Designing a nanobody against a NIPSNAP family protein

A binder for this site on a NIPSNAP family protein from Rhodobacterales has to solve two chemical problems at once. The mostly helical surface offers methionine, leucine, alanine and proline to bury, but among them lie charged side chains that need either water or a polar partner. The binder must cover the first group without stranding the second. All structures and binding effects described here are computed, and none is measured.

Target sequence: MLTCIIQYQIAHHKRAQFQTYARMWGEAIPRNGAELRGYFAPHEGSATLGYGIYDIPSLAEYEAYRARLAQDPLARAAFDLARDEQLLIREDRTFLHRIDRA

Starting nanobody: DVQLVESGGGSVQAGGSLRLSCAASGKSLSDFVVGWFRQAPGKEREGVAAGNLRRGKAYYADSVKGRFTVSLDNAENTVYLQMNSLKPEDTALYYCAAIGPPDDDDDEGPPLNYWGQGTQVTVSS

Predicted starting complex, target first:
Amino acid sequence: MLTCIIQYQIAHHKRAQFQTYARMWGEAIPRNGAELRGYFAPHEGSATLGYGIYDIPSLAEYEAYRARLAQDPLARAAFDLARDEQLLIREDRTFLHRIDRA
Amino acid sequence: DVQLVESGGGSVQAGGSLRLSCAASGKSLSDFVVGWFRQAPGKEREGVAAGNLRRGKAYYADSVKGRFTVSLDNAENTVYLQMNSLKPEDTALYYCAAIGPPDDDDDEGPPLNYWGQGTQVTVSS
């Protein structure tokens, strides 16, 4: 099981659009085979730092997931929203394995 | 809050057309990303069409491209799905959904993923 952490730098004054974007992914990510852990928007401290976090069984499943996203009209609408609103300055994706609790 | 009511489903022969309606109350759909989804028996729900219709942008599943068209009537606060050249594999329960931001910058706002109850489309050979 891998955890994908996406770190976003949200464009100034685009926090409302980021919330719509995050909610679109709340629908699209699970339907395409990843387990969404959540989306997180700025609350205190940084005004522009946000996160999306989901689990996926392996990188092979991630590749299949990416192929399914390419065919999902909601996922395509989400990519389009980000581009048209210029809502994201930066997006960094990291795949990690969880260290189990004692 | 937003309530969504679908209508316009029914039975039609292959090659026929139907127009589904999704009437919204509470808030204007032009502020939302709106989509149509469908679920056939024994299958998972799949996206049919979605987009920010106020900007005139919509995306379609490859299986319906060129046959289905989504549109928004702001005056009636209603989203339509025009389905042409229907095939038996289009038989499903069709849902509309609306996805948008909170009303205000309030973390306690209600969920903004609203779904209708669905309308049945049956396409016979």

Numbering runs sequentially along each chain, not by an antibody scheme. Each variant is built on and compared with the template, the best design so far.

We begin with p.Val33Asp/p.Leu112Asp. The binder's Val33, in CDR1, rests on target Met24, and Leu112, in CDR3, lies against target Arg23. The pair is predicted to weaken binding greatly. No reliable pose emerges, so there are no new contacts to read. Burying a carboxylate where hydrocarbon sat is a plausible cost, but either substitution could be responsible.

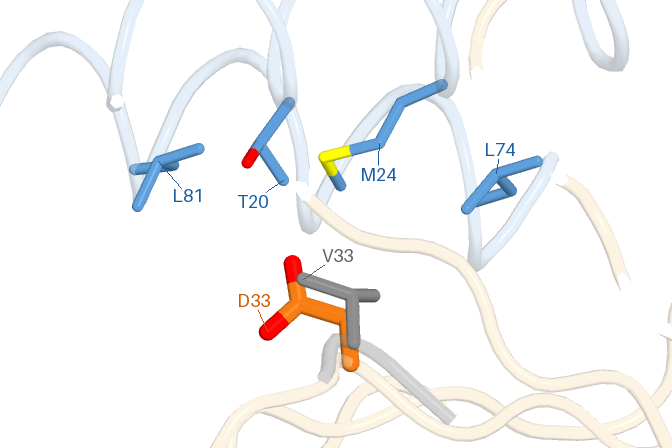
The p.Val33Asp substitution laid onto the earlier pose, with the old side chain gray, the new one orange, and target Thr20, Met24, Leu74 and Leu81 blue. The close-ups each come from a single predicted structure, whose polar contacts are dashed; only those that persist from model to model count as bonds in the text.

In p.Tyr59Phe/p.Ile99Glu, the CDR2 tyrosine being replaced covers target Pro73, Arg76, Ala77 and Asp80 and hydrogen-bonds to Asp80, while CDR3 Ile99 touches target Arg23, Met24 and Leu74. The computed binding outlook is strongly negative. Again the pose is too uncertain to interpret. Losing the hydroxyl and bringing charge to a greasy patch could both matter.

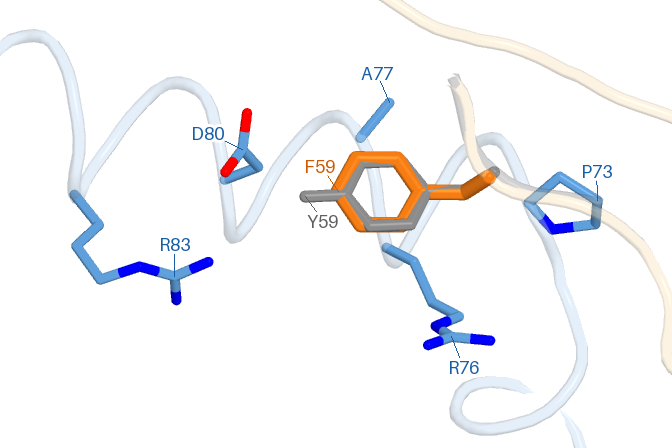
The p.Tyr59Phe substitution beside target Pro73, Arg76, Ala77 and Asp80.

The variant p.Asn113Trp replaces a CDR3 residue that hydrogen-bonds to target Glu27. Judged against the template, it confers improved predicted binding and is carried forward. Trp113 spreads over target Arg23, Met24, Glu27 and Leu74 and hydrogen-bonds to the Arg23 backbone, while binder Ile99 trades Met24 and Leu74 for Thr20. The indole probably suits this mixed patch because it covers hydrocarbon, including the stems of charged side chains, and still donates a hydrogen bond.

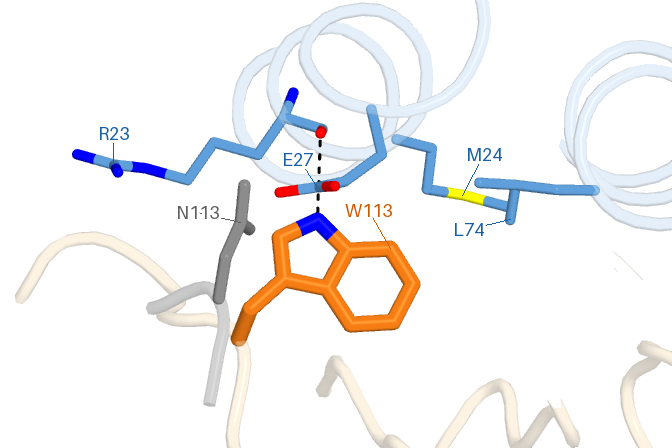
The p.Asn113Trp substitution with target Arg23, Met24, Glu27 and Leu74.

Next, p.Tyr59Met/p.Pro111Asp alters the tyrosine bonded to target Asp80 and a CDR3 proline that touches target Gln19 and Thr20 and bonds to Arg23 through its backbone. The calculation predicts weaker binding. Met59 keeps the tyrosine's packing partners but lacks its hydrogen bond, and Asp111 makes no lasting contact. Either loss might account for the decline.

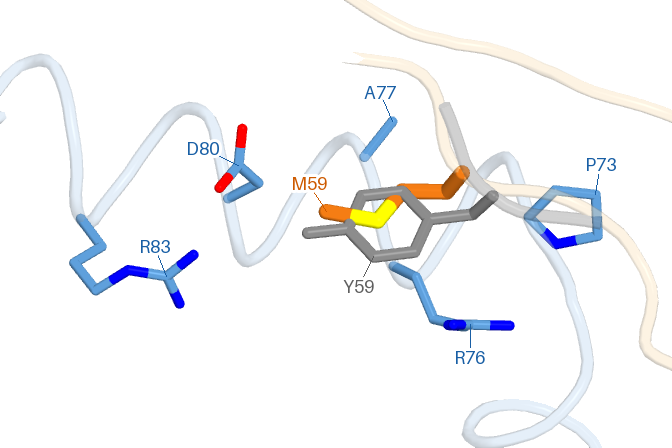
The p.Tyr59Met substitution near target Pro73, Arg76, Ala77 and Asp80.

With p.Asp104Thr, the change falls on a CDR3 aspartate that has no stable target partner. The predicted effect on binding is neutral, and the template stays. Thr104 also finds no partner. Elsewhere, binder Arg45 gains a backbone hydrogen bond to target Arg31 and binder Pro110 meets target Arg23, without evident benefit.

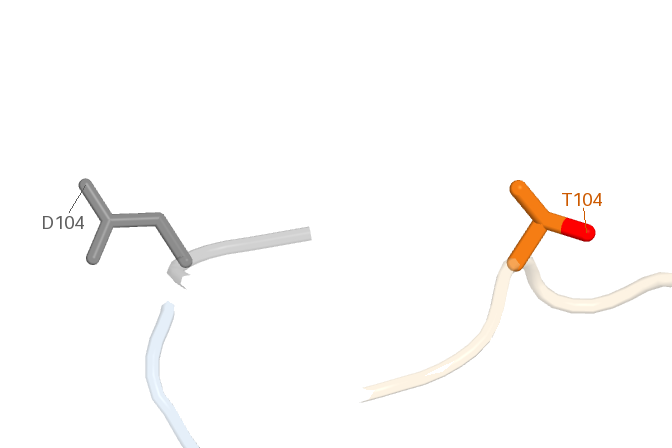
The p.Asp104Thr substitution, with the old binder laid onto the new pose and no target residue close enough to draw.

The pair p.Val33Trp/p.Gly51Lys enlarges the valine on target Met24 and a CDR2 glycine that grazes target Ala77. Relative to the template, modelled binding is greatly diminished. Trp33 reaches target Met24, Ala77 and Leu81, but binder Trp113 loses Met24, and Lys51 holds nothing on the target. The tryptophans may compete for space, or the lysine may fit poorly. Notice that a side chain can gain contacts while the design as a whole suffers.

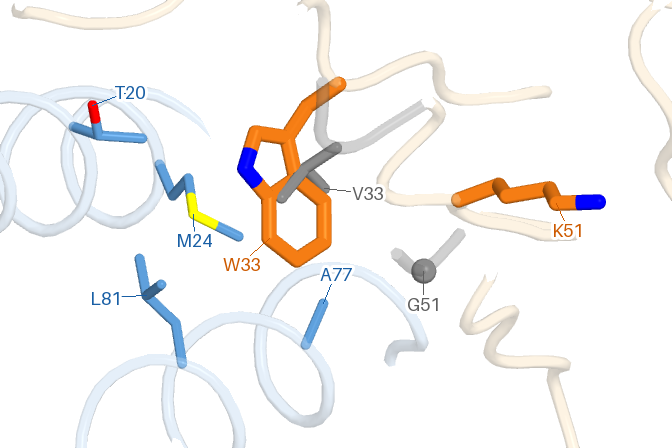
The p.Val33Trp/p.Gly51Lys pair with target Thr20, Met24, Ala77 and Leu81.

The substitution p.Asp103Glu lengthens another CDR3 aspartate that lacks a persistent target contact. Binding is predicted to stay about the same. Glu103 is equally unengaged and carries the same charge, which probably explains the indifference.

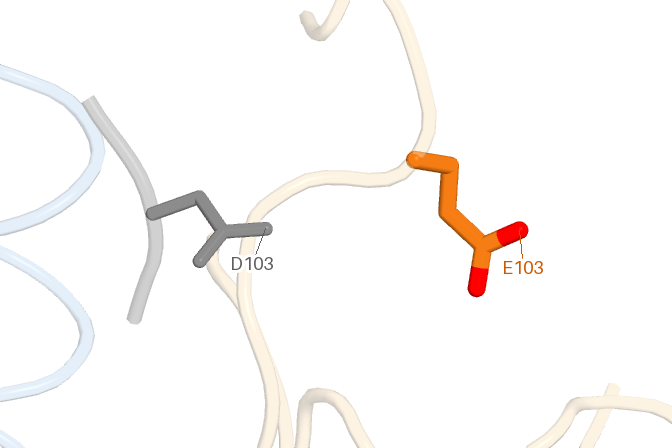
The p.Asp103Glu substitution, with the old binder laid onto the new pose and no target residue within drawing range.

In p.Asp104Ser, the unpartnered Asp104 gives way to a small, neutral side chain. The computed outlook is neutral. Serine makes no steady contact either, suggesting that this template has little use for the charge here.

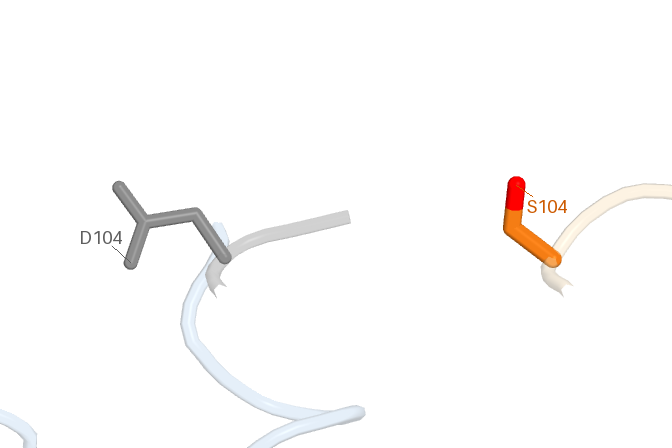
The p.Asp104Ser substitution, with the old binder laid onto the new pose and no target residue near enough to show.

The variant p.Pro101Leu/p.Pro111Ala replaces two CDR3 prolines. Pro101 only brushes target Thr20, whereas Pro111 contacts target Gln19, Thr20 and Arg23. Compared with the template, it improves predicted binding, and both substitutions are kept. Leu101 reaches target Leu81, Ala111 preserves the proline's packing and backbone hydrogen bond, and the backbone of binder Pro102 now bonds to target Gln17. The leucine pairing may help, as may a loop freer to settle, but the two substitutions cannot be separated.

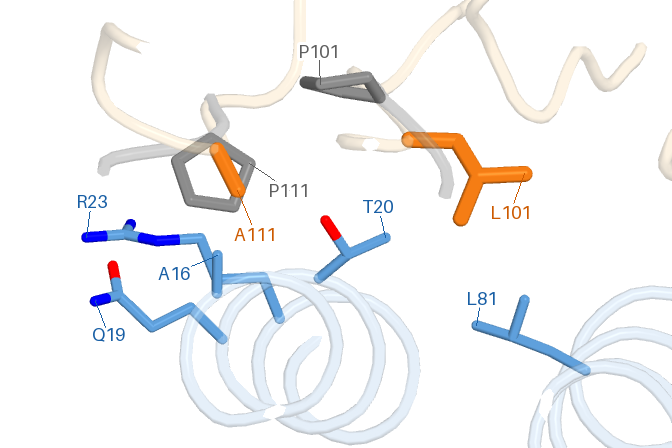
The p.Pro101Leu/p.Pro111Ala pair with target Ala16, Gln19, Thr20, Arg23 and Leu81.

Now consider p.Tyr59Thr/p.Trp113Tyr. Tyr59 lies along the target helix from Pro73 to Asp80, and Trp113 covers the patch around target Met24. The model predicts much weaker binding. Thr59 touches Pro73 and Arg76 and bonds to the Pro73 backbone, but misses Ala77 and Asp80. Tyr113 offers only a hydrogen bond to Glu27. Binder Lys57 also loses its salt bridge to target Asp80, although binder Asp62 gains one to Arg76. The new polar contacts apparently cannot repay the lost packing.

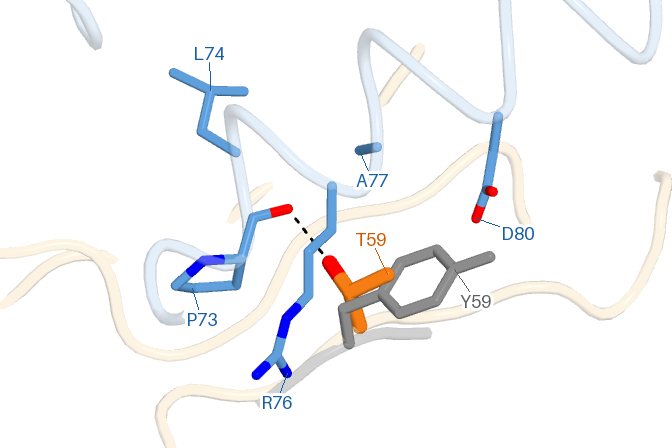
The p.Tyr59Thr substitution beside target Pro73, Leu74, Arg76, Ala77 and Asp80.

The pair p.Asn52Ile/p.Pro102Leu changes an unengaged CDR2 asparagine and a CDR3 proline resting on target Ala16 and Gln17. The expected effect on binding is neutral, so the template stands. Ile52 skims target Leu81 as binder Leu101 loses it. Leu102 retains Ala16 and the backbone bond to Gln17, so the added hydrocarbon seems to find little new to cover.

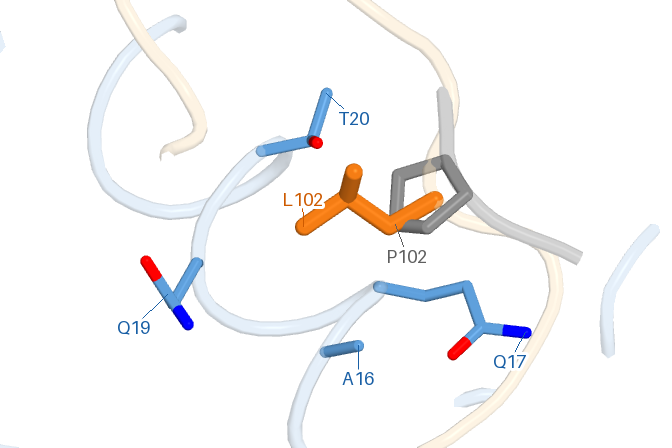
The p.Pro102Leu substitution with target Ala16, Gln17, Gln19 and Thr20.

With p.Asp107Glu, a CDR3 acid that has no regular target contact grows by one methylene. Against the template, predicted binding is essentially unchanged. Glu107 stays unattached, as one might expect of a side chain facing solvent, and binder Ala111 slips off target Thr20 at no apparent cost.

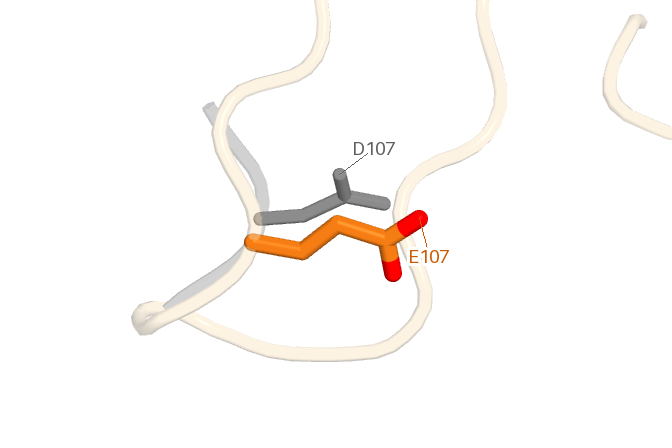
The p.Asp107Glu substitution, with no target residue close enough to draw.

The variant p.Asp103Ser/p.Asp105Lys removes two CDR3 acids. In this template the Asp103 backbone bonds to target Gln17, while Asp105 hydrogen-bonds to the target backbone at His13, Arg15 and Ala16 and forms a salt bridge with Arg15. The prediction leaves binding about where it was. Ser103 keeps the backbone bond, but Lys105 loses its hold. Binder Asp104 gains target Lys14, and Leu101 leaves target Leu81. The Asp105 network may be worth less than it looks, since exposed polar contacts compete with water.

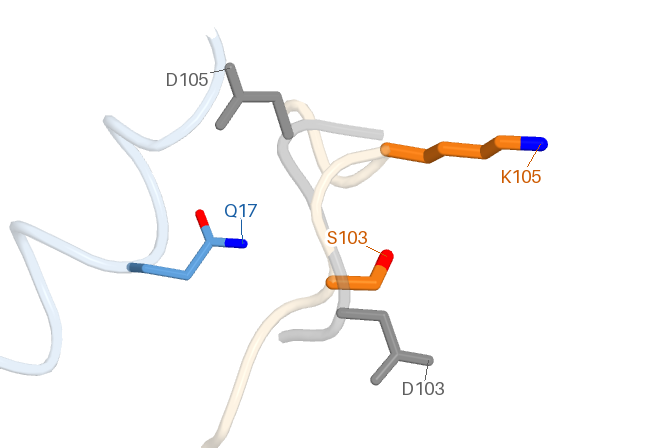
The p.Asp103Ser/p.Asp105Lys pair near target Gln17, with the old binder laid onto the new pose.

In p.Lys57Gln/p.Asp104Ser, the outgoing CDR2 lysine forms salt bridges with target Asp80 and Asp84, and Asp104 lightly touches target His13, Ala16 and Gln17. The modelled outlook is neutral. Gln57 lies against Asp80 and hydrogen-bonds to Asp84, while Ser104 remains peripheral. A neutral donor can apparently stand in for the lysine.

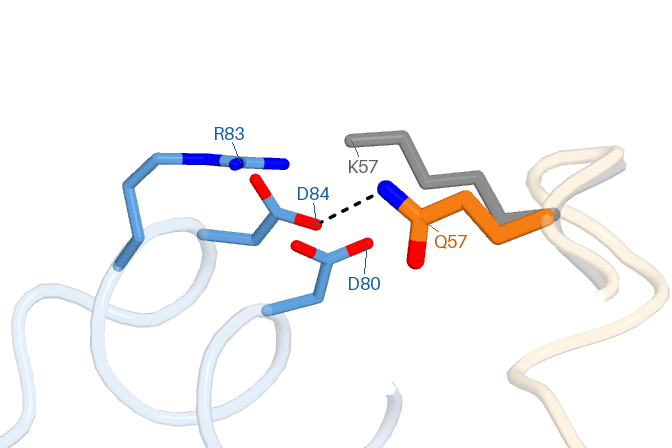
The p.Lys57Gln substitution with target Asp80, Arg83 and Asp84.

The substitution p.Tyr59Trp enlarges the ring that covers target Pro73, Arg76, Ala77 and Asp80. Judged against the template, it confers no clear change in predicted binding and is not adopted. Trp59 reproduces the packing and the hydrogen bond to Asp80, although binder Lys57 loses its bridge to Asp84. A ring bearing a donor may be what this position needs.

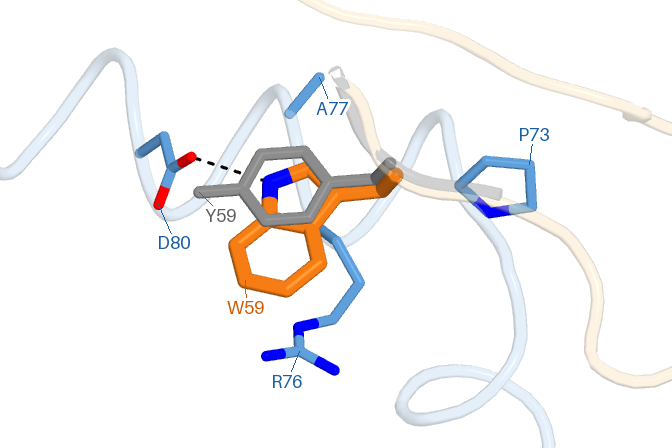
The p.Tyr59Trp substitution against target Pro73, Arg76, Ala77 and Asp80.

Next, p.Leu101Asn/p.Asp104Tyr replaces the leucine on target Leu81 and the aspartate at the fringe of target His13, Ala16 and Gln17. Binding is predicted to hold roughly steady, and the template is retained. Asn101 only grazes target Thr20, as Tyr104 does Gln17. Binder Gly100 and Pro102 lose their backbone hydrogen bonds, while Gly109 and Ala111 gain bonds to target Gln19, so the loop may compensate by shifting its grip.

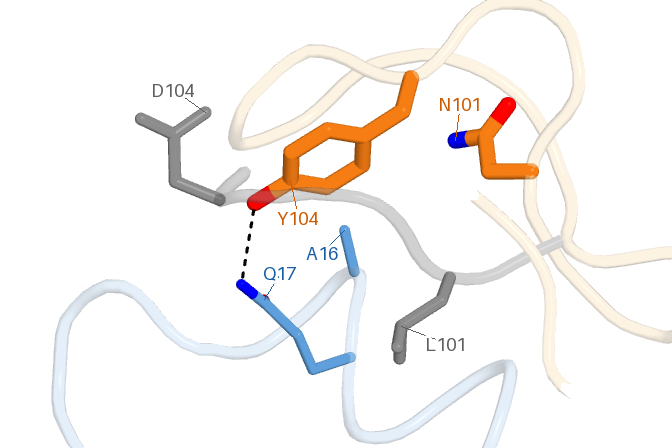
The p.Leu101Asn/p.Asp104Tyr pair near target Ala16 and Gln17, with the old binder laid onto the new pose.

The pair p.Gly51Asp/p.Leu112Arg changes two residues with only glancing contacts, Gly51 to target Ala77 and Leu112 to target Arg23. The computed outlook is positive, and this variant becomes the template. Yet Asp51 has no steady target partner, and Arg112 hardly meets Arg23. Elsewhere, binder Arg55 takes over the salt bridge to target Asp84 from Lys57, and Asp104 settles against target Lys14, while Arg45 loses a bridge to target Glu27 and Pro102 its bond to Gln17. These contacts do not clearly explain the gain, and neither substitution can be credited alone.

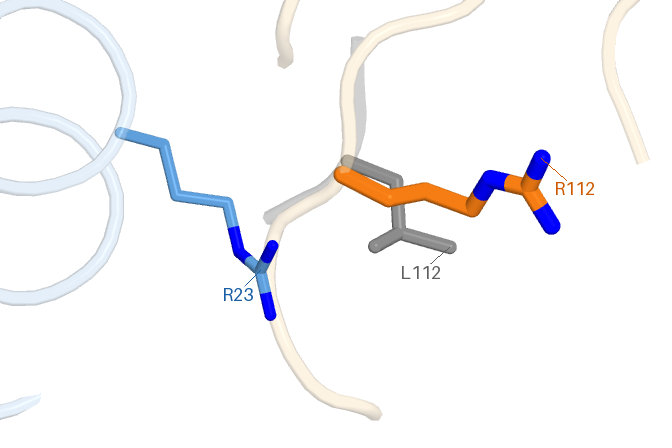
The p.Leu112Arg substitution beside target Arg23.

The variant p.Tyr59His/p.Asp103Asn changes the tyrosine bonded to target Asp80 and an aspartate now just brushing target Ala16 and Gln17. Set against the template, it leaves predicted binding much the same. His59 covers target Pro73, Arg76 and Ala77 and hydrogen-bonds to Arg76 and Asp80, consistent with a need for a ring and a donor. The Asn103 backbone bonds to Gln17, while binder Asp104 lets go of Lys14 and Gln17.

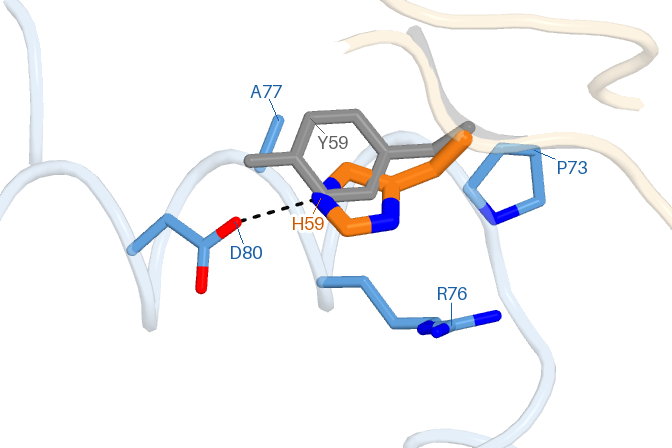
The p.Tyr59His substitution with target Pro73, Arg76, Ala77 and Asp80.

With p.Tyr59Pro, the same tyrosine, spanning target Pro73 to Asp80, becomes proline. The calculation predicts a large loss of binding. Pro59 still touches Pro73, Arg76 and Ala77 but not Asp80, which also loses its salt bridge with binder Lys57. Binder Ala50 comes away from target Leu74. Stranding Asp80 is a likely cost, and proline may also distort the binder's strand.

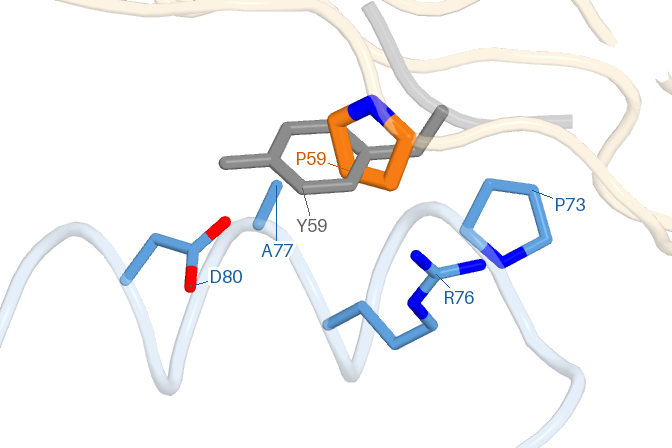
The p.Tyr59Pro substitution with target Pro73, Arg76, Ala77 and Asp80.

The best design overall carries p.Gly51Asp/p.Pro101Leu/p.Pro111Ala/p.Leu112Arg/p.Asn113Trp. It is predicted to bind far better than the starting nanobody, and its interface is modelled with confidence.

Final sequence: DVQLVESGGGSVQAGGSLRLSCAASGKSLSDFVVGWFRQAPGKEREGVAADNLRRGKAYYADSVKGRFTVSLDNAENTVYLQMNSLKPEDTALYYCAAIGLPDDDDDEGPARWYWGQGTQVTVSS

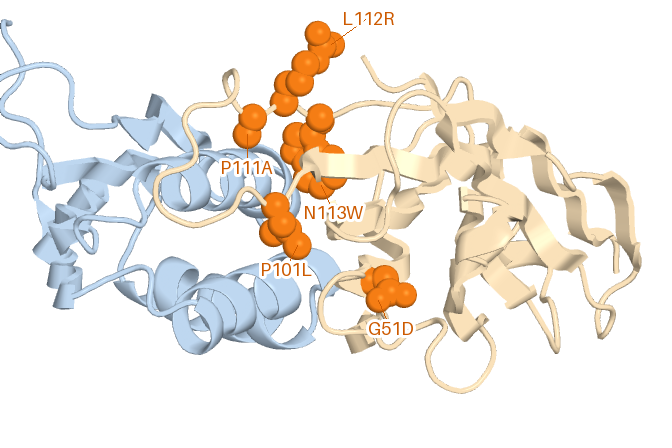
The final complex, with the target pale blue, the binder pale orange, and side chains that differ from the start as orange spheres.

The predictions favor a binder with two aromatic anchors that also form hydrogen bonds. Tryptophan at binder position 113, the only improvement shown in isolation, covers target Arg23, Met24, Glu27 and Leu74. Position 59 favors a ring that lies along the target helix and bonds to Asp80. Tyrosine, tryptophan and histidine all serve, whereas every variant without that bond fares worse, although among those only proline is tested alone.

Around these anchors, the predictions favor basic or hydrogen-donating side chains near target Asp80 and Asp84, supplied by binder positions 55 and 57. They also favor Leu101 with Ala111, and Asp51 with Arg112, each supported only as a pair. Binder positions 103, 104, 105 and 107 tolerate the substitutions tried without gaining from them. On the evidence of paired changes, it is safest to keep Val33 and Ile99 aliphatic, to avoid acids or added bulk beside target Met24, and to leave neither anchor without its packing and its hydrogen bond.